User: The target is a Bacillus protein of the FabZ family, the 3-hydroxyacyl-ACP dehydratases of fatty acid synthesis. The binder is a nanobody.

Target: MTYHIEAVLPHRHPFLFITEVKKTVDSIKVEGAYQINHDNMYVININGEKQFPSVLVVESLAQLSAFAEESHDNADSQELVFLTGLQDMQFLKPIYAGDLVELKVEIIRRRRGLTLIEGTASVNGDIVVKGHIKTKSS

Starting nanobody: QVQLQESGGGLVQAGGSLRLSCAASGYSISGFDMGWYRQAPGKEREFVAAINIDGNTSYADSVKGRFTISRDNAKNTVYLQMNSLKPEDTAVYYCAAFSLFAIGTSYWGQGTQVTVSS

Predicted structure:
């Protein structure tokens, strides 16, 4: 099933950090992708290499988590959802302009508007970011 | 709550210039990524220009080299300088604010009409 991302998230290009939502599994796991174009406004030069700051992949994972079917609020929620913390977050490899970032999230715990999400991001099969993301709905 | 109000639209001859302003109230724009979007009659709203909180910019290919986005956080205002205007630039122009790491948050103005005559 193809998701209409703009129906779920208020973010728009170029502030939308997911390009595709590929599938959901058990209503708690979501897979997607973010294509980093060479002219992406967040790409910076580090020692002659055009890199995408890997901390922004945390935003990609958080945006993707909005597509998990937890209870009933995720797909059409009018709730504001804030990223409130990171746990055991590892930034393992650089990410470059042109990379296709494969994203996976899983809802680990949801309680009283607090959500713990396990996330991974990979490029060419290598994990580049992994850890847990804490969000709070208002 | 952030409220955005566009101004500076109007009628201009092809080749001319306009400067759009987007005044924000309610909250400081210093924490928001800001963008300009436009919608011509019978078409979908499309991206024009963006400026993030660090001042980095991005432009649609159709406006690169002609349009310049800027922000003045002290005046709580975002600008779009539009030069070398073409009839194809005719549209309602919308200002929008987006907060990273606040999923589900966006704010839009009501739009200002720009009409470019040949």
């Amino acid at each position: 099933m193809t998701y209409h991302i703009e129906a779920v998230l208020p973010h728009r290009h170029p502030f939308l950090f997911i390009t595709e939502v590929k599938k959901t599994v058990d209503s708690i796991k979501v897979e997607g992708a973010y294509q980093i174009n060479h002219d992406n406004m967040y790409v910076i030069n580090i020692n002659g290499e055009k890199q995408f700051p890997s901390v922004l992949v945390v935003e990609s994972l958080a945006q993707l988590s909005a597509f998990a079917e937890e209870s009933h609020d995720n797909a059409d929620s009018q709730e504001l959802v804030f990223l409130t913390g990171l746990q055991d977050m590892q930034f393992l490899k650089p990410i470059y302009a042109g990379d296709l970032v494969e994203l996976k999230v899983e809802i680990i715990r949801r309680r009283r508007g607090l959500t713990l999400i396990e996330g991974t991001a990979s490029v060419n099969g290598d994990i580049v970011v992994k850890g847990h993301i804490k969000t709070k709905s208002s | 709550q952030v409220q955005l109000q566009e101004s500076g639209g109007g009628l201009v001859q092809a080749g001319g210039s306009l400067r759009l302003s987007c005044a924000a109230s309610g909250y400081s724009i210093s924490g928001f990524d800001m963008g300009w979007y436009r919608q011509a009659p019978g078409k979908e709203r499309e991206f024009v220009a963006a400026i993030n909180i660090d001042g980095n910019t991005s432009y649609a290919d159709s406006v690169k080299g002609r349009f310049t986005i800027s922000r003045d956080n002290a005046k709580n205002t975002v600008y779009l300088q539009m030069n070398s205007l073409k009839p194809e630039d005719t549209a309602v122009y919308y200002c929008a604010a987006f907060s990273l790491f606040a999923i589900g948050t966006s704010y839009w103005g009501q739009g200002t009409q720009v009409t470019v005559s040949s």

What is the site like?

Reply: It combines a helix around Glu59, a strand from Val81 to Leu83, and loops including Pro10 to Phe17, Met41 and Tyr42. The binder's CDR3 meets the helix and strand, while its other regions lie against the loops. Numbering is sequential along each chain, with no antibody scheme. All structures and binding changes here are computed, not measured.

User: Evaluate the effect of G104L/T105F on the binder's affinity.

Reply: Predicted affinity increases. The binder's Gly104 and Thr105 only graze the target, whereas Leu104 rests on the target's Val81 and Phe105 on its Leu80. The added hydrophobic contact probably outweighs a lost hydrogen bond from binder Asp33 to target Tyr42. This mutant becomes the working design.

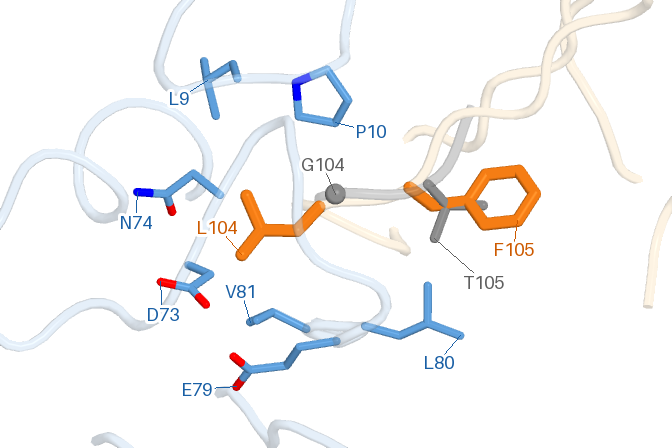
G104L/T105F near target Leu80 and Val81, with old side chains gray, new ones orange and target residues blue. Only one of the repeated predictions is pictured each time, with dashes for its possible hydrogen bonds; the discussion ignores those that don't recur across predictions.

User: Would F98I/L100E/L104F be a step backward?

Reply: Yes, predicted binding worsens sharply, and no reliable pose emerges. In the working design, Phe98 lies against the target's His11, Arg12 and Phe15, Leu100 against Phe17 and Glu59, and Leu104 against Val81. A glutamate beside Glu59 could be repelled, but no single substitution can be blamed.

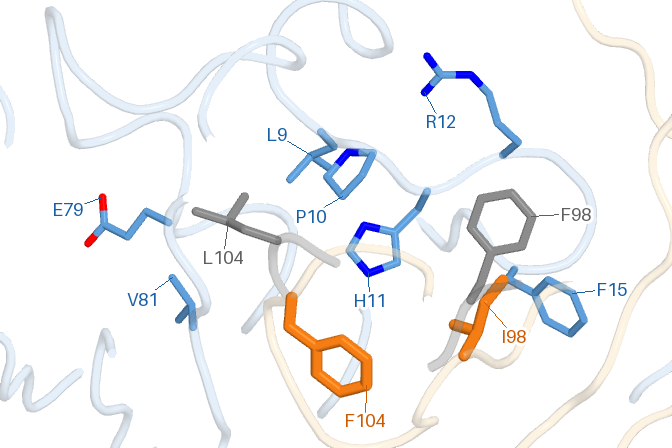
F98I and L104F with target His11, Phe15 and Val81.

User: Good or bad for binding: I53P?

Reply: Bad, by prediction. Neither residue keeps steady contact with the target, but the neighboring binder Asn52 loses touch with target Tyr42. Proline may constrain CDR2 unfavorably.

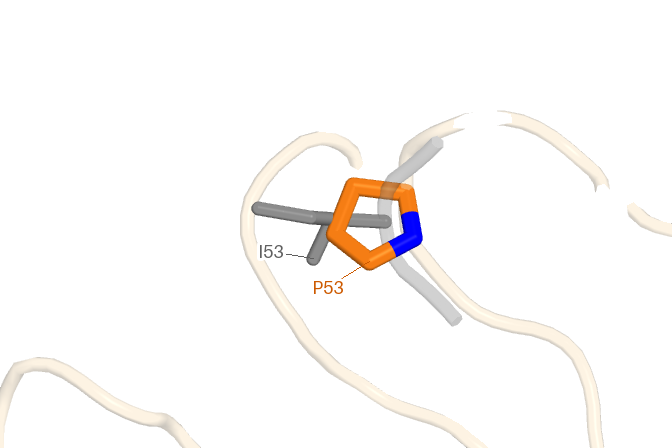
I53P, with no target residue close enough to draw.

User: Tell me plainly whether N56P helps or harms.

Reply: It harms predicted binding. Both asparagine and proline merely brush the target's Met41, and binder Asp33 even regains its hydrogen bond to Tyr42. The contacts don't explain the decline.

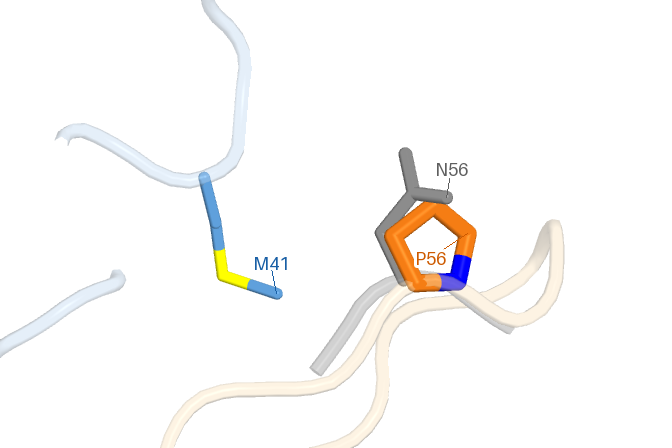
N56P beside target Met41.

User: I'm thinking about D33G/F105T. Worth it?

Reply: Probably not; binding is predicted to fall. Removing the CDR1 side chain of Asp33 nearly ends its contact with the target's Phe15. Thr105 still reaches Leu80, though with less hydrophobic surface to offer, and contacts elsewhere with the target's Tyr42, Glu59 and Phe82 drop away. Either substitution could be responsible.

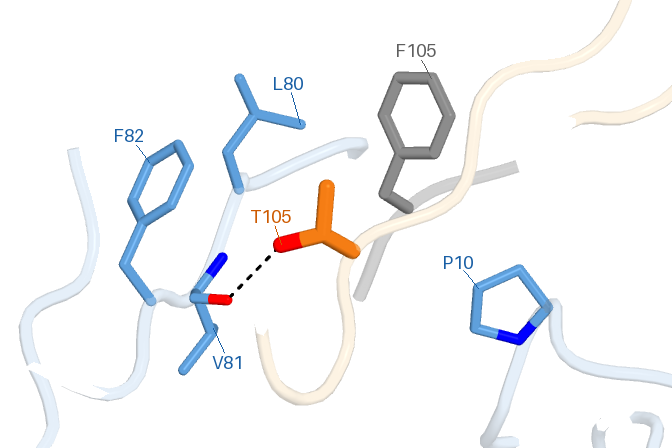
F105T with target Leu80, Val81 and Phe82.

User: Would I103P/L104T bind any differently from the working design?

Reply: Yes, more weakly in the prediction. The binder's Ile103 touches the target's Ala62 and Val81 and makes backbone hydrogen bonds to Val81 and His11. Proline, which has no backbone NH to donate, keeps only the packing against Val81. The smaller Thr104 also loses most of leucine's contact with Val81.

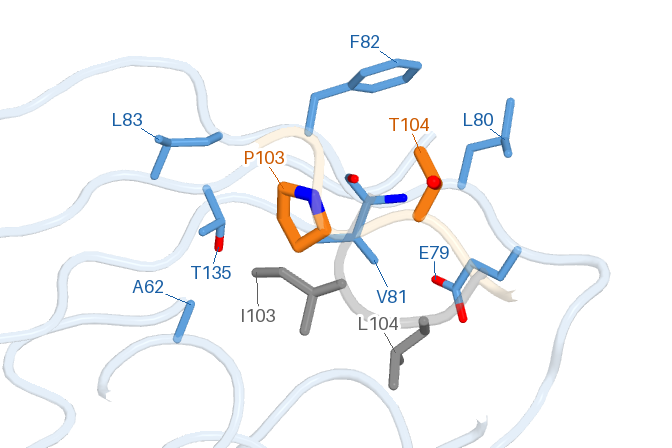
I103P/L104T with target Ala62, Val81 and Phe82.

User: Evaluate the effect of S58T on affinity.

Reply: No discernible effect is predicted. In CDR2, threonine keeps serine's contact with the target's Met41 and also reaches Pro14, apparently to little benefit. The working design keeps Ser58.

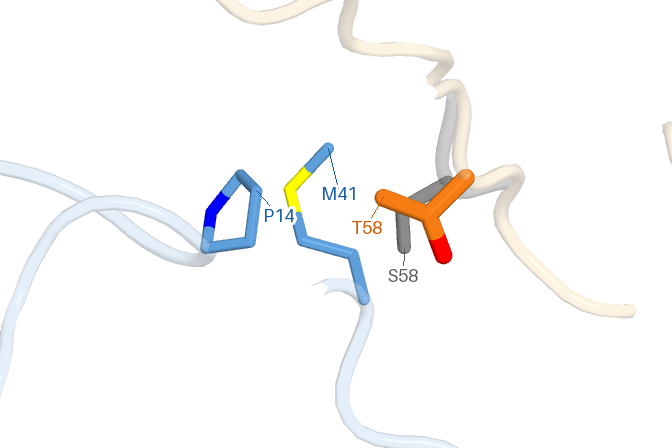
S58T with target Pro14 and Met41.

User: Would L100I/F101L/S106G be a step backward?

Reply: No, it is a large predicted step forward, and all three substitutions are kept. Ile100 retains the contacts with the target's Phe17 and Glu59, while Gly106 largely lets go of Pro10. Phe101 lay against the strand at Leu83, but Leu101 nestles against the helix at Val55, Leu56, Val58 and Glu59, with a backbone hydrogen bond to Glu59.

The backbone bond to Leu83 passes from binder residue 101 to Ala102, suggesting that CDR3 slips along the strand by one residue. A snugger hydrophobic fit at the helix is plausible, though no substitution is isolated.

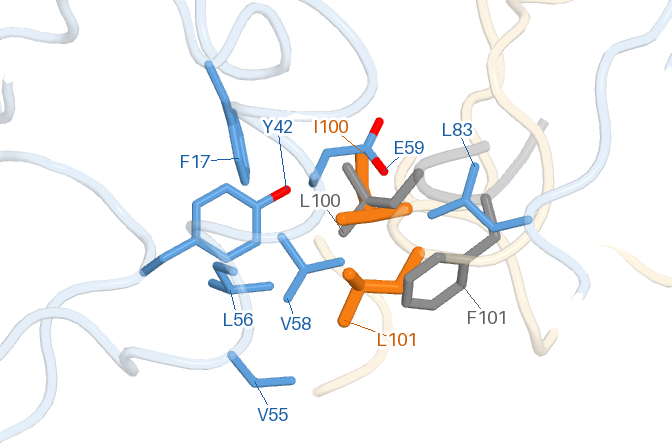
L100I and F101L with target Phe17, Val55, Leu56, Val58, Glu59 and Leu83.

User: Good or bad for binding: I103S?

Reply: Good, by prediction, so Ser103 joins the working design. Both isoleucine and serine touch the target's Phe82, but with serine, binder Leu104 gains contact with Leu83, and Phe105 with Val81 and Phe82. The smaller side chain probably lets its neighbors settle against the strand.

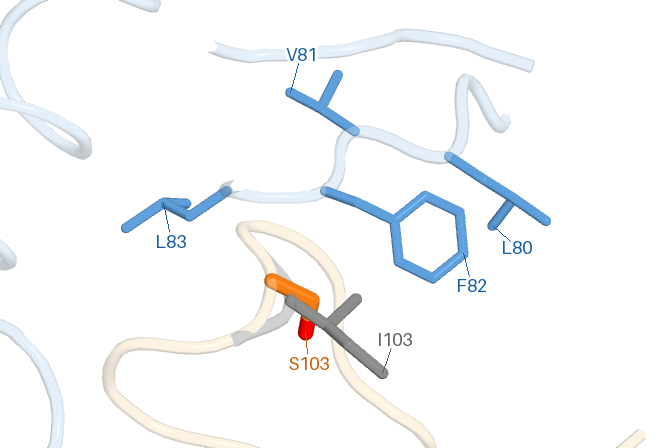
I103S with target Val81, Phe82 and Leu83.

User: Tell me plainly whether N52L/S58V/I100Y helps or harms.

Reply: It harms predicted binding severely, leaving no trustworthy pose. Asn52 and Ser58 normally meet the target's Met41, and Ile100 sits against Phe17 and Glu59. Tyrosine may be too bulky there, but the CDR2 substitutions could matter too.

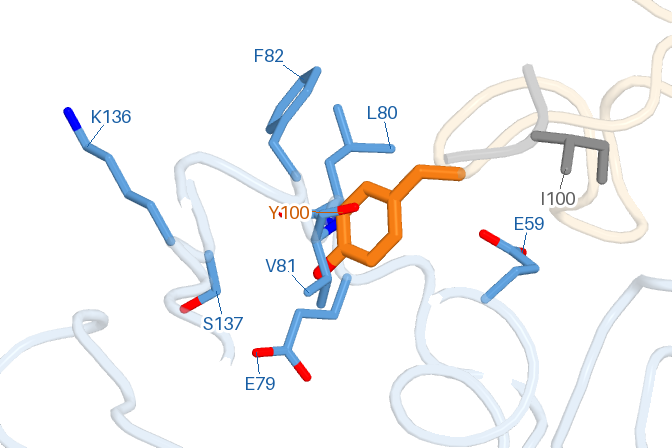
I100Y overlaid on the working design's pose, with target Glu59, Val81 and Phe82.

User: I'm considering L101W/S103K. Worth it?

Reply: No; binding is predicted to fall steeply, and the mutant cannot be placed with confidence. Tryptophan may not fit where Leu101 meets the target's helix, and lysine puts a long, charged side chain where serine touches Phe82. Their effects can't be separated.

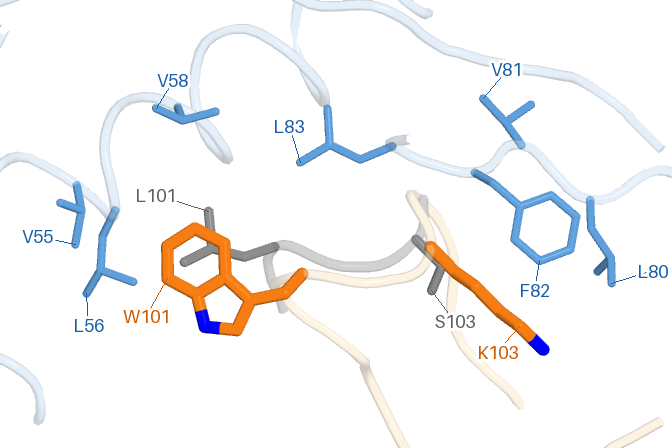
L101W/S103K with target Val55, Leu56, Val58 and Phe82.

User: Would S103N/L104Y/G106L leave binding any different?

Reply: Yes, much weaker in the model. Leu104 by now touches the target's Ala62, Gln63, Val81 and Leu83 and forms a backbone hydrogen bond with Val81. Tyrosine keeps only the packing against Ala62 and Val81. Asn103 still meets Phe82, and Leu106 reaches Pro10 and His11, but binder Leu101 loses Leu56 and its bond to Glu59. The added bulk seems to unseat CDR3.

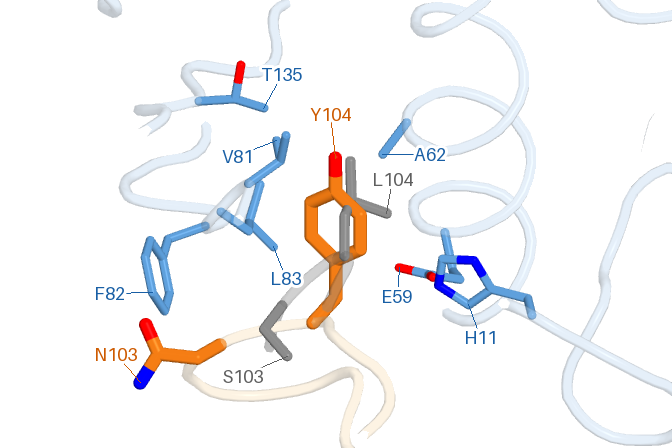
S103N and L104Y with target Ala62, Val81 and Phe82, the earlier binder overlaid on the mutant's pose.

User: Evaluate the effect of I51Y/S103L on affinity.

Reply: Predicted affinity decreases greatly. Tyr51 loses isoleucine's faint contact with the target's Met41, and Leu103 only skims the Phe82 that serine rests on. Binder Leu101 also loses Val55 and Leu56, and Leu104 loses Leu83. This fits a preference for a small residue at 103, although Tyr51 may contribute.

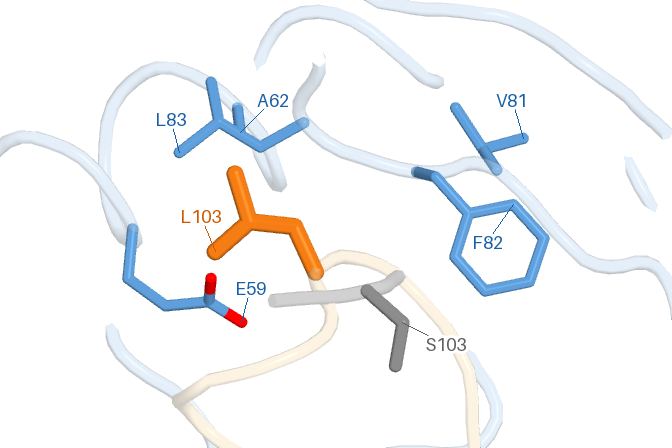
S103L with target Glu59, Val81, Phe82 and Leu83.

User: Would D33G/I100L/L104G be a step backward?

Reply: Yes, a large one in the prediction, with no dependable pose. The glycines remove the side chain of Asp33, which touches the target's Phe15 and hydrogen-bonds to Tyr42, and that of Leu104, which spans helix and strand. These losses probably matter more than restoring Leu100, which earlier designs accommodate.

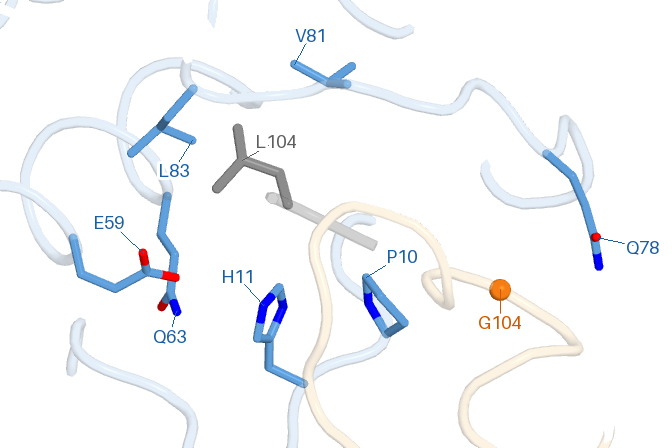
L104G overlaid on the working design's pose, with target Gln63, Val81 and Leu83.

User: Good or bad for binding: L104F/G106R?

Reply: Very bad, as modelled. Phe104 gives up leucine's helix and strand contacts, including the Val81 backbone bond, and lies against the target's Pro10 and His11 instead. Arg106 hydrogen-bonds to the Pro10 backbone but brings positive charge near the target's Arg12. Binder Leu101 loses Val55 and Leu56, so crowding and repulsion may both disturb the loop.

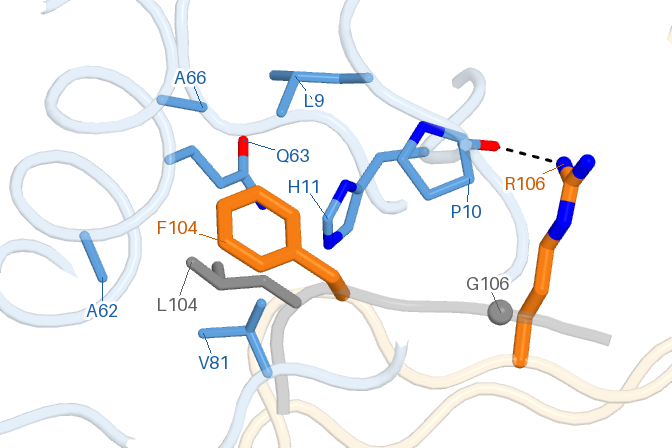
L104F/G106R with target Pro10, His11, Ala62 and Val81.

User: Tell me plainly whether D54N/G106S helps or harms.

Reply: It harms predicted binding. Position 54 makes no steady target contact with either residue. Ser106 presses closer to the target's Pro10 than glycine does, but binder Phe98 loses its contact with Pro10, Trp108 its hydrogen bond to that residue's backbone, and Phe105 its contact with Val81. Even a small side chain may displace its neighbors here, though D54N cannot be ruled out.

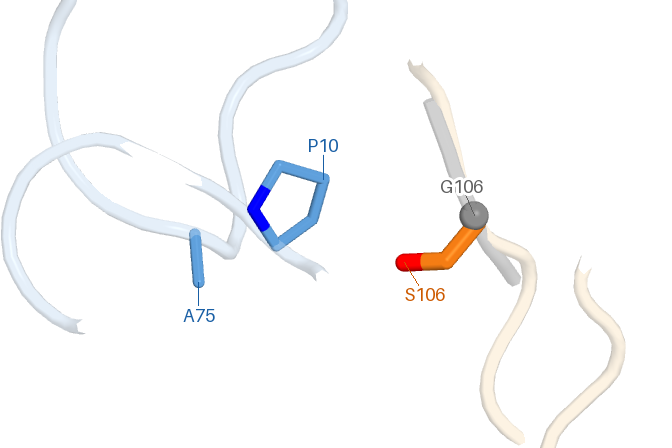
G106S with target Pro10 and Ala75.

User: Which design comes out best, and what does this target want?

Reply: The best carries L100I/F101L/I103S/G104L/T105F/S106G. It has a confidently modelled interface and is predicted to bind far better than the starting nanobody.

Final sequence: QVQLQESGGGLVQAGGSLRLSCAASGYSISGFDMGWYRQAPGKEREFVAAINIDGNTSYADSVKGRFTISRDNAKNTVYLQMNSLKPEDTAVYYCAAFSILASLFGYWGQGTQVTVSS

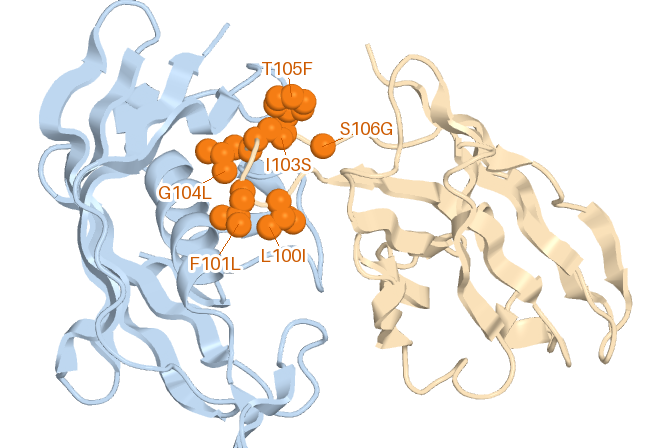
The final complex, with the target pale blue, the binder pale orange and side chains that differ from the start as orange spheres.

The predictions favor a CDR3 that lays medium-sized aliphatic side chains against the target's helix: Ile100 at Phe17 and Glu59, Leu101 at Val55 to Glu59, and Leu104 between Ala62, Gln63 and the strand. The backbones of binder Ala102 and Leu104 pair with the target's Leu83 and Val81, and Phe105 covers Leu80 to Phe82. Small residues suit the positions alongside, with serine at 103 and probably glycine at 106.

The binder's Asp33, Tyr37, Phe47, Ala50, Phe98 and Trp108 hold the target's Pro10 to Phe15 loop, largely through aromatic contacts, while Asn52 and Ser58 meet Met41.

The predictions disfavor proline at binder positions 53 and 56. Less certainly, since these substitutions come in combinations, they disfavor aromatics at 100, 101 and 104, glycine at 33 or 104, bulk at 103 or 106, and like charges near the target's Glu59 or Arg12.